A nanobody against a STAS domain

The surface this nanobody covers is mostly helical: a patch of hydrophobic side chains, with a row of arginines along one edge. It belongs to a STAS domain-containing protein from Streptomycetaceae.

Target: MLDVAGDLVQGTGPLLHAAVTGALTTHPSPRELLMDLSELRFCDSGGLNALVRAHRHAREAGTELHLLNPTTPVAFLLHLTGMAQVLRVSPDPAAATIHGAAGAP

Starting binder: EVQLVESGGGVVQPGGSLRLSCVASRIFSSDDIMAWYRQTPGNQRDWLATILYDGLTGYADSVKGRFTVSRDNAKNTVYLQMNSLRPEDTALYYCRDVMRGYWGQGTLVTVSS

Predicted structure:
């Protein structure tokens, strides 16, 4: 399991890449890679790019990527971009963000 | 700057089909996230479908099973195949380059008898 904390943006993406690479090069390669997002405070479009690259890297190694426990603002971003339906995200952020997003002026 | 041009909108009867296209002015890369949205007057844009460069897709519950997103990377084009159209699908449909935040100008779909 990888713990992801602080900000995930263009400048910090290489740190995520290095951690994912380390996890995928174990012998044997893992069937699943879990990312705990509970301490991830901020993610922007550069951060989404880093997650897409992590997904692609894991898929190439035969590993299923799981994103766990995104914070409310990160879950909202994943929902609005559809990434929550493309990647495996737990718990499903759609239920939580629908209540907040639908009522906000 | 990236330009996105949607086309293929029109008027169709309930139960009909349309295929929308979105042509991008730049070459797609392996990091691209492309998505379709729609908007009715007075409402926010609703997410419909997302496709990654490698063809992995996701759909909103409201269109799952009826709409299919696909891409032709050689043509820098994303498609939305819309089947079993209903009057509530009437909207302005937008393509989005999610990574760069760009939107197209939209293409109008009207479903009416």
């Amino acid at each position: 399991m990888l713990d992801v904390a602080g900000d995930l943006v263009q400048g910090t993406g290489p740190l995520l890449h290095a951690a994912v690479t380390g996890a995928l090069t174990t012998h044997p390669s893992p069937r699943e890679l879990l990312m705990d997002l509970s301490e991830l405070r901020f993610c922007d479009s550069g951060g989404l790019n880093a997650l897409v690259r992590a997904h692609r890297h894991a898929r190439e190694a035969g590993t299923e990527l799981h994103l766990l426990n995104p914070t409310t603002p990160v879950a909202f971003l994943l929902h609005l971009t559809g990434m929550a339906q493309v990647l495996r995200v737990s718990p499903d952020p759609a239920a939580a963000t629908i209540h907040g997003a639908a009522g906000a002026p | 700057e990236v330009q996105l041009v949607e086309s293929g909108g029109g008027v169709v009867q309930p139960g009909g089909s349309l295929r929308l296209s979105c042509v991008a002015s730049r070459i797609f890369s392996s990091d691209d996230i492309m998505a379709w949205y729609r908007q009715t007057p007075g409402n926010q844009r609703d997410w419909l479908a997302t496709i990654l460069y490698d063809g992995l897709t996701g759909y909103a519950d409201s269109v799952k099973g009826r709409f299919t997103v696909s891409r032709d990377n050689a043509k820098n084009t994303v498609y939305l195949q819309m089947n079993s159209l209903r009057p509530e699908d009437t909207a302005l449909y937008y393509c989005r380059d999610v990574m760069r935040g760009y939107w197209g100008q939209g293409t109008l779909v009207t479903v009416s008898s």

Every structure and binding effect here is computed, not measured. Numbering is sequential along each chain, with no antibody scheme. Each mutant is made from the running best and compared with it.

We begin by changing the binder with L52G, G58A and M99F. What follows for predicted binding is severe impairment. The model cannot place this mutant reliably, so we have only the old contacts. Binder Leu52 rests on target Met83 and Val86, and binder Met99 on target Leu48 and Asn49. Glycine strips away one hydrophobic side chain, and a rigid ring may fit poorly in place of the other.

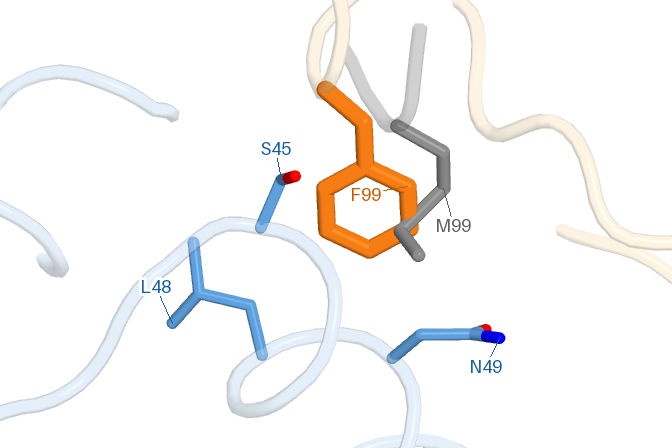
M99F near target Ser45, Leu48 and Asn49, with the old side chain gray, the new orange and the target blue. Dashes in these pictures mark polar contacts in a single prediction; the text counts only contacts that most of the models share.

If you make D54N and Y59L, predicted binding falls sharply, again without a trustworthy pose. Binder Asp54, in CDR2, forms a salt bridge with target Arg59, which neutral asparagine cannot do. Binder Tyr59 only grazes the target, so the lost charge is the likelier cause.

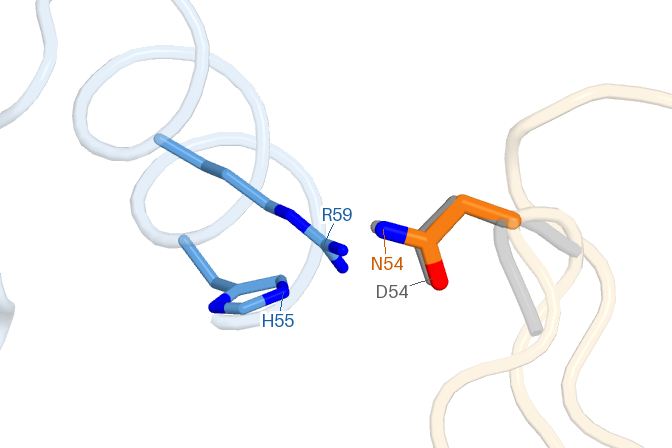
D54N laid onto the earlier pose, near target His55 and Arg59.

Try T57A with G58L, and binding holds about steady, per the model. Both CDR2 positions originally just brush target Gln85 and Val86. Now the binder sits differently: its Ala57 makes a backbone hydrogen bond to target Arg56, and its Leu58 lies against target Val52, Met83 and Val86. New contacts need not mean a better interface, and we keep the starting design.

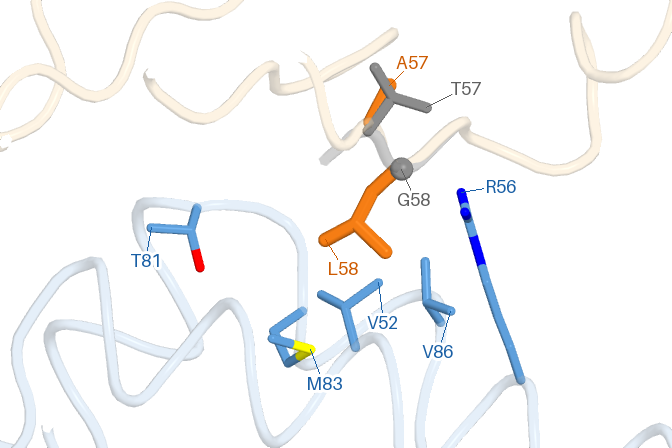
G58L and T57A near target Val52, Arg56 and Met83, with the old binder laid onto the new pose.

Predicted affinity for the S30W, L52Y, G58P mutant goes down, and its pose is uncertain. Binder Ser30, in CDR1, hydrogen-bonds to target Arg56 through the backbone, which tryptophan could in principle preserve. But two large rings may crowd the interface, and proline may distort CDR2.

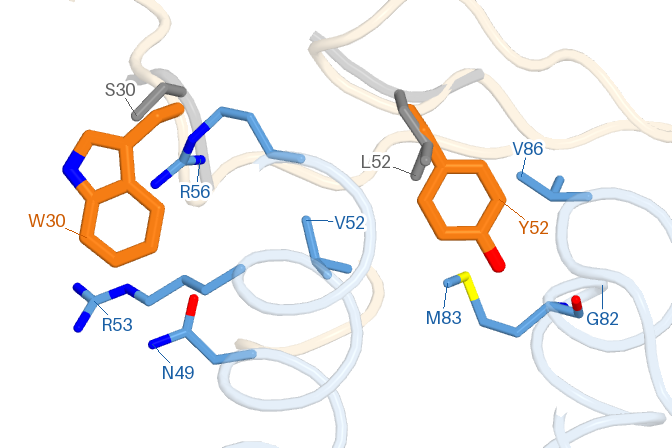
L52Y and S30W laid onto the earlier pose, near target Arg56, Met83 and Val86.

Now the binder receives T50V and D54E. The predicted result is a large loss, with no dependable pose. Valine resembles binder Thr50 in shape but lacks the hydroxyl that bonds to the backbone of target Thr81. Glutamate keeps the charge facing target Arg59 but reaches farther. Either apparently conservative substitution could be responsible.

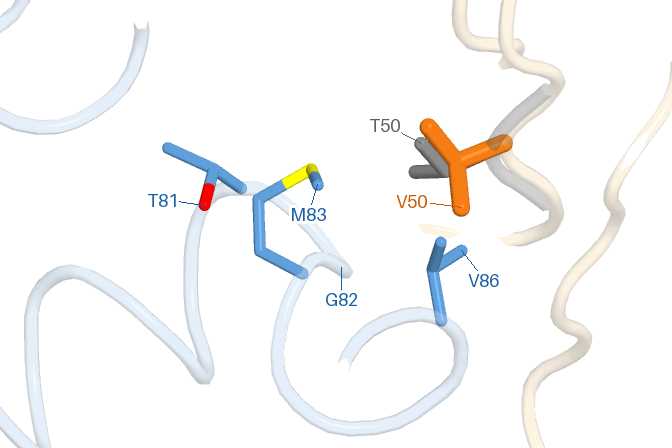
T50V near target Thr81, Gly82, Met83 and Val86.

If you make D54S and M99Y, expected binding drops steeply, and no pose is convincing. Serine gives up the salt bridge to target Arg59, while tyrosine puts a bulky ring in CDR3 where flexible methionine meets target Leu48 and Asn49.

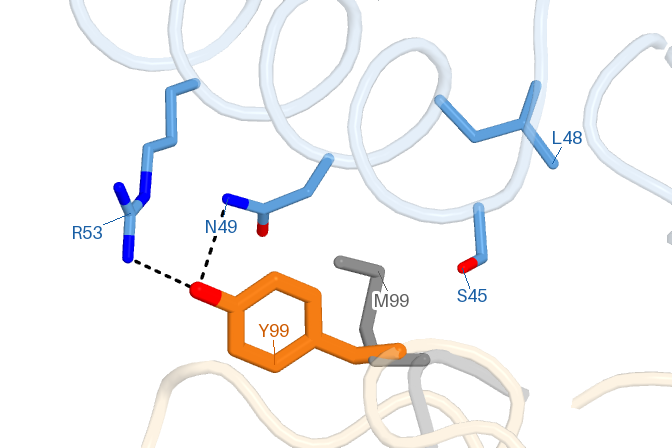
M99Y near target Ser45, Leu48, Asn49 and Arg53.

Try I33R, T50V and D54N, and binding plunges, per the model, which settles on no clear pose. Binder Ile33 touches target Val52 and Met83, an unwelcoming place for a charge. The hydroxyl of binder Thr50 and the charge of Asp54 disappear too, leaving three plausible causes.

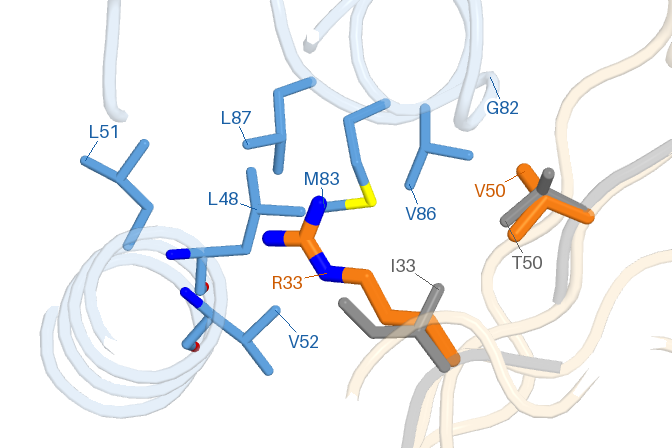
T50V and I33R laid onto the earlier pose, near target Val52, Gly82 and Met83.

Predicted affinity for the S30M, D31N mutant declines. Binder Asp31 forms salt bridges with target Arg53 and Arg56, so neutralizing it probably costs something, although we have no reliable pose to check.

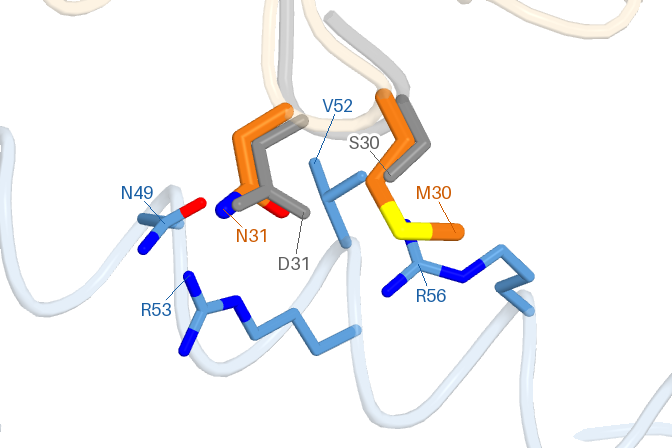
D31N and S30M laid onto the earlier pose, near target Asn49, Arg53 and Arg56.

We change the binder by D31Q and M99L. What follows is weaker predicted binding, in a different pose. Binder Gln31 leaves the arginines and only skims target Asp44 and Ser45. Binder Leu99 loses methionine's contacts with target Ser45, Leu48 and Asn49 and merely grazes Leu77. Two apparent anchors have let go together.

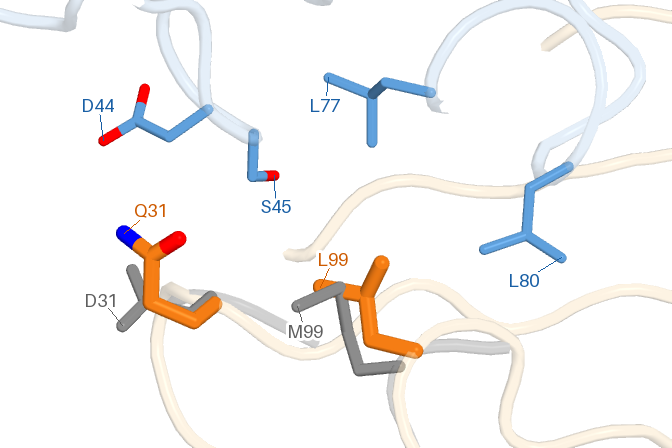
D31Q and M99L near target Asp44, Ser45 and Leu77, with the old binder laid onto the new pose.

If you make I33P, L52V and L56Y, modelled binding goes down. Binder Pro33 keeps target Met83 but loses Val52, which the binder's new valine picks up. Binder Tyr56 stays on target His55, leaves Val86 and hydrogen-bonds to Arg59. Elsewhere, binder Tyr53 gains contacts, but Ser30 loses its bond to target Arg56, and Asp31 and Thr50 lose some packing. Those losses may outweigh the gains.

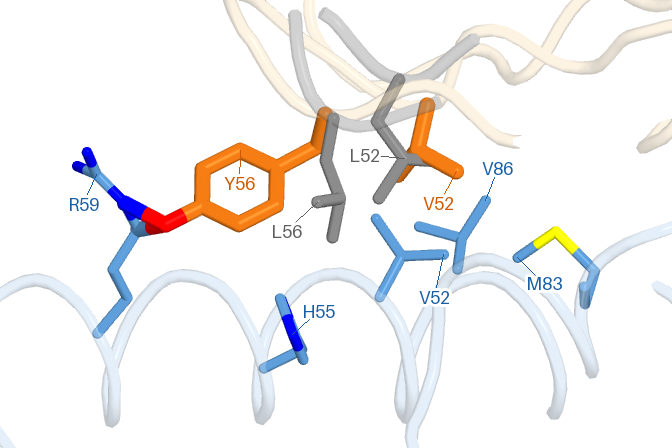
L52V and L56Y near target Val52, His55, Arg59 and Val86.

Try L56K with T57A, and binding rises, per the model. Binder Lys56 lies against target His55 and Val86 as leucine did, presumably using its hydrocarbon stem, and binder Ala57 remains peripheral. Binder Ser30 gains packing on target Arg56, but these contacts do little to explain the improvement. Both substitutions go into the running best.

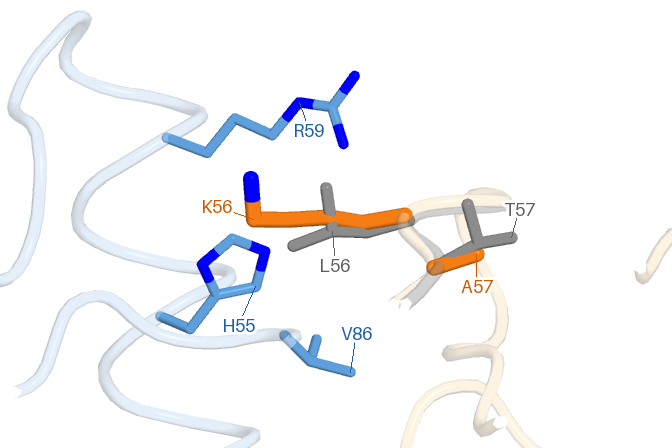
L56K and T57A near target His55, Arg59 and Val86.

Predicted affinity for the S29T, S30Q, I33T mutant goes up. Binder position 29 has no lasting target contact, before or after. Binder Gln30 packs and hydrogen-bonds with target Arg56, as serine does in the running best. The smaller Thr33 keeps target Met83 but releases Val52, which binder Leu52 and Met99 now touch. Meanwhile, binder Leu52 leaves target Met83, and binder Asp31 loses packing on target Arg53. The patch may be repacking more comfortably, though no single substitution can take credit. We carry all three forward.

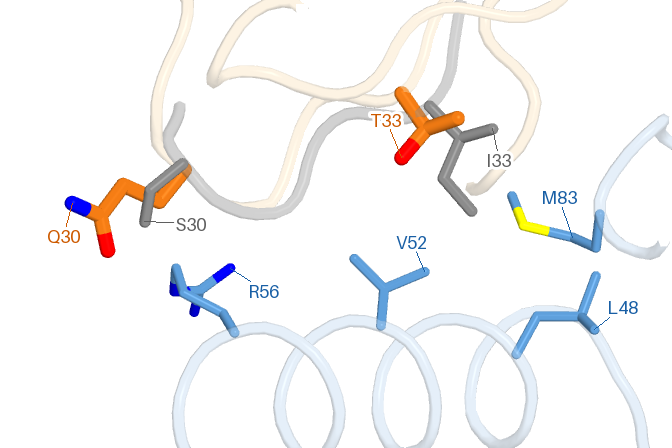
S30Q and I33T near target Leu48, Val52, Arg56 and Met83.

The binder now takes D31F and V98L. The predicted consequence is major impairment. Binder Phe31 makes no stable contact, forfeiting aspartate's hydrogen bond to target Asn49 and salt bridge to Arg53. Binder Leu98 leaves target Thr81 and barely reaches Met83. Binder Tyr53 gains contacts, but Gln30 loses target Arg56, suggesting that much of CDR1's grip has gone.

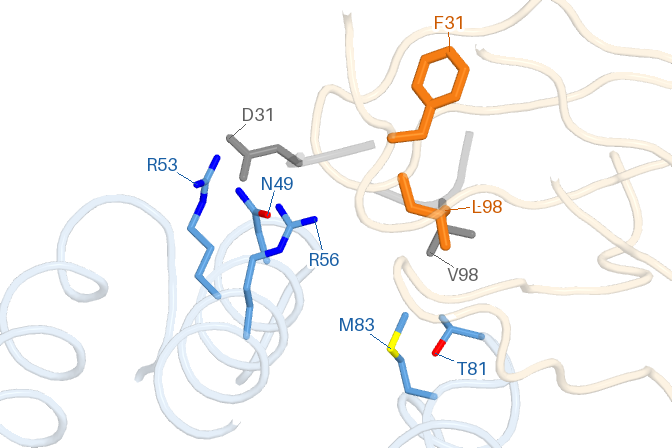
V98L and D31F near target Asn49, Arg53, Thr81 and Met83.

If you make T33Y, L52N and K56Y, predicted binding falls a long way, and the pose shifts. Binder Tyr33 trades target Met83 for Leu48 and Asn49. Polar Asn52 on the binder loses leucine's packing on target Val52 and Val86. Binder Tyr56 hydrogen-bonds to target His55 but gives up lysine's bond to the Val86 backbone. Binder Asp54 gains a salt bridge to target Arg53, while Gln30 again loses target Arg56. The new contacts seem a poor exchange.

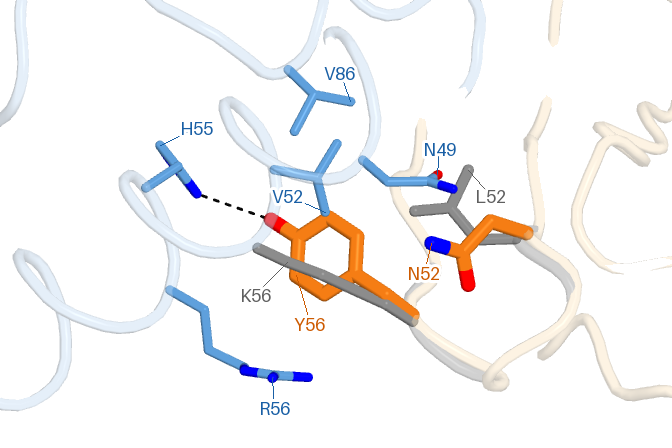
K56Y and L52N near target Val52, His55 and Val86, with the old binder laid onto the new pose.

Try T33P with G58D, and binding drops heavily, per the model, with no credible pose. Proline may constrain CDR1 where threonine touches target Met83. Aspartate adds charge and bulk beside target Gln85 and Val86, where glycine needs almost no room.

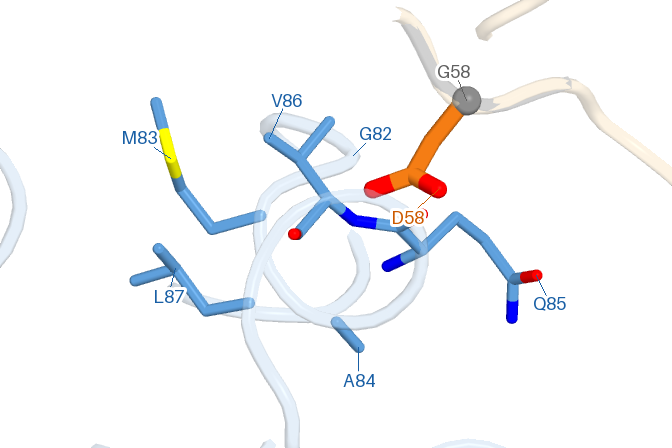
G58D laid onto the earlier pose, near target Met83, Gln85 and Val86.

Predicted affinity for the L52A, K56A, V98F mutant is far lower, and its placement is unresolved. The alanines cut back two binder side chains that cover target Val52, His55 and Val86. Phenylalanine may also be too large where binder Val98 meets target Thr81.

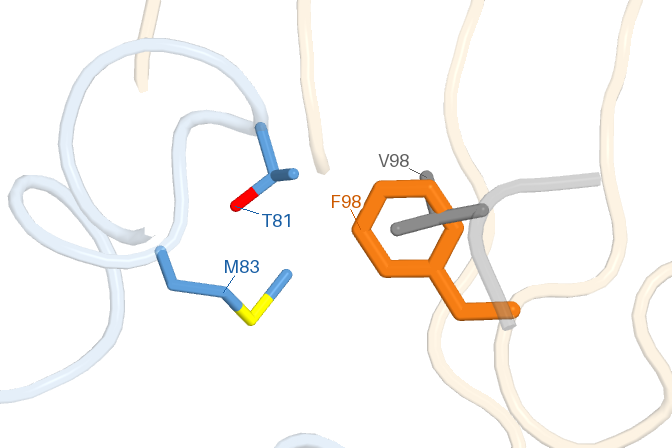
V98F near target Thr81 and Met83.

We change the binder by D54S and K56S. What follows is a steep predicted loss, without a reliable pose. Removing the lysine ends its like-charge proximity to target Arg59, but any relief is presumably outweighed by losing aspartate's salt bridge and lysine's contacts with target His55 and Val86.

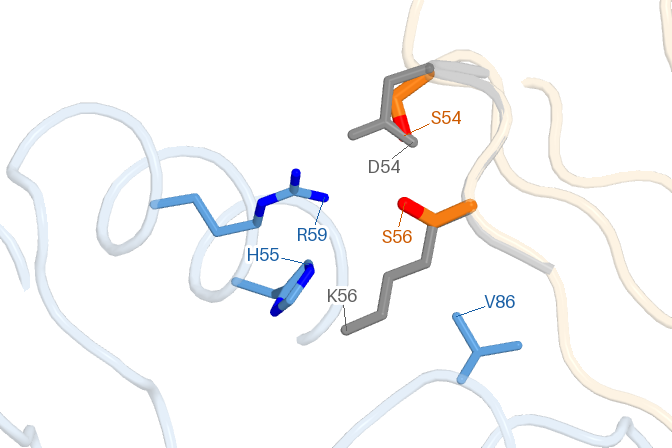
K56S and D54S laid onto the earlier pose, near target His55, Arg59 and Val86.

The best design overall therefore carries S29T, S30Q, I33T, L56K and T57A. It has a confidently modelled interface and is predicted to bind far better than the start.

Final binder: EVQLVESGGGVVQPGGSLRLSCVASRIFTQDDTMAWYRQTPGNQRDWLATILYDGKAGYADSVKGRFTVSRDNAKNTVYLQMNSLRPEDTALYYCRDVMRGYWGQGTLVTVSS

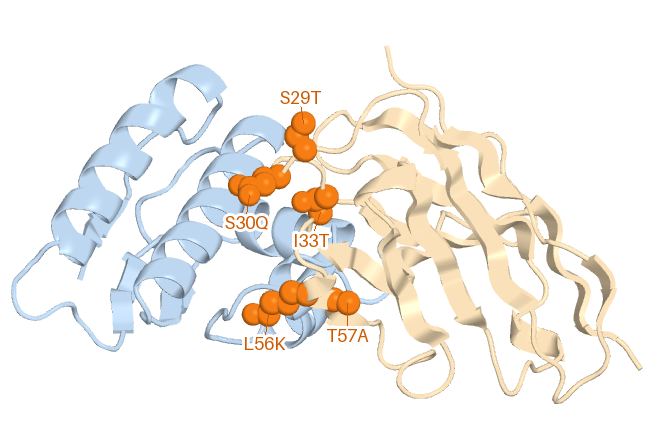
The final complex, with the target pale blue, the binder pale orange and the changed side chains as orange spheres.

So what does this target want? Since substitutions always come in groups, we are reading patterns. Along the arginine edge, the predictions favor aspartates at binder positions 31 and 54, facing target Arg53 and Arg59, and a polar residue such as glutamine at 30, against target Arg56. Every mutant that replaces either aspartate fares worse.

Over the hydrophobic patch, they favor moderate side chains on the binder: threonine at 33, leucine at 52, valine at 98 and flexible methionine at 99. Lysine at 56 with alanine at 57 suits the rim by target His55 and Val86. Binder Thr50 and Tyr37 supply hydroxyls to the target backbone, and Trp47 covers target Gly82 and Gln85, although those two framework aromatics are never varied.

The predictions argue against neutralizing the aspartates, shrinking binder Leu52, putting prolines in these loops, or adding large rings at the contact positions, even when those rings make new contacts.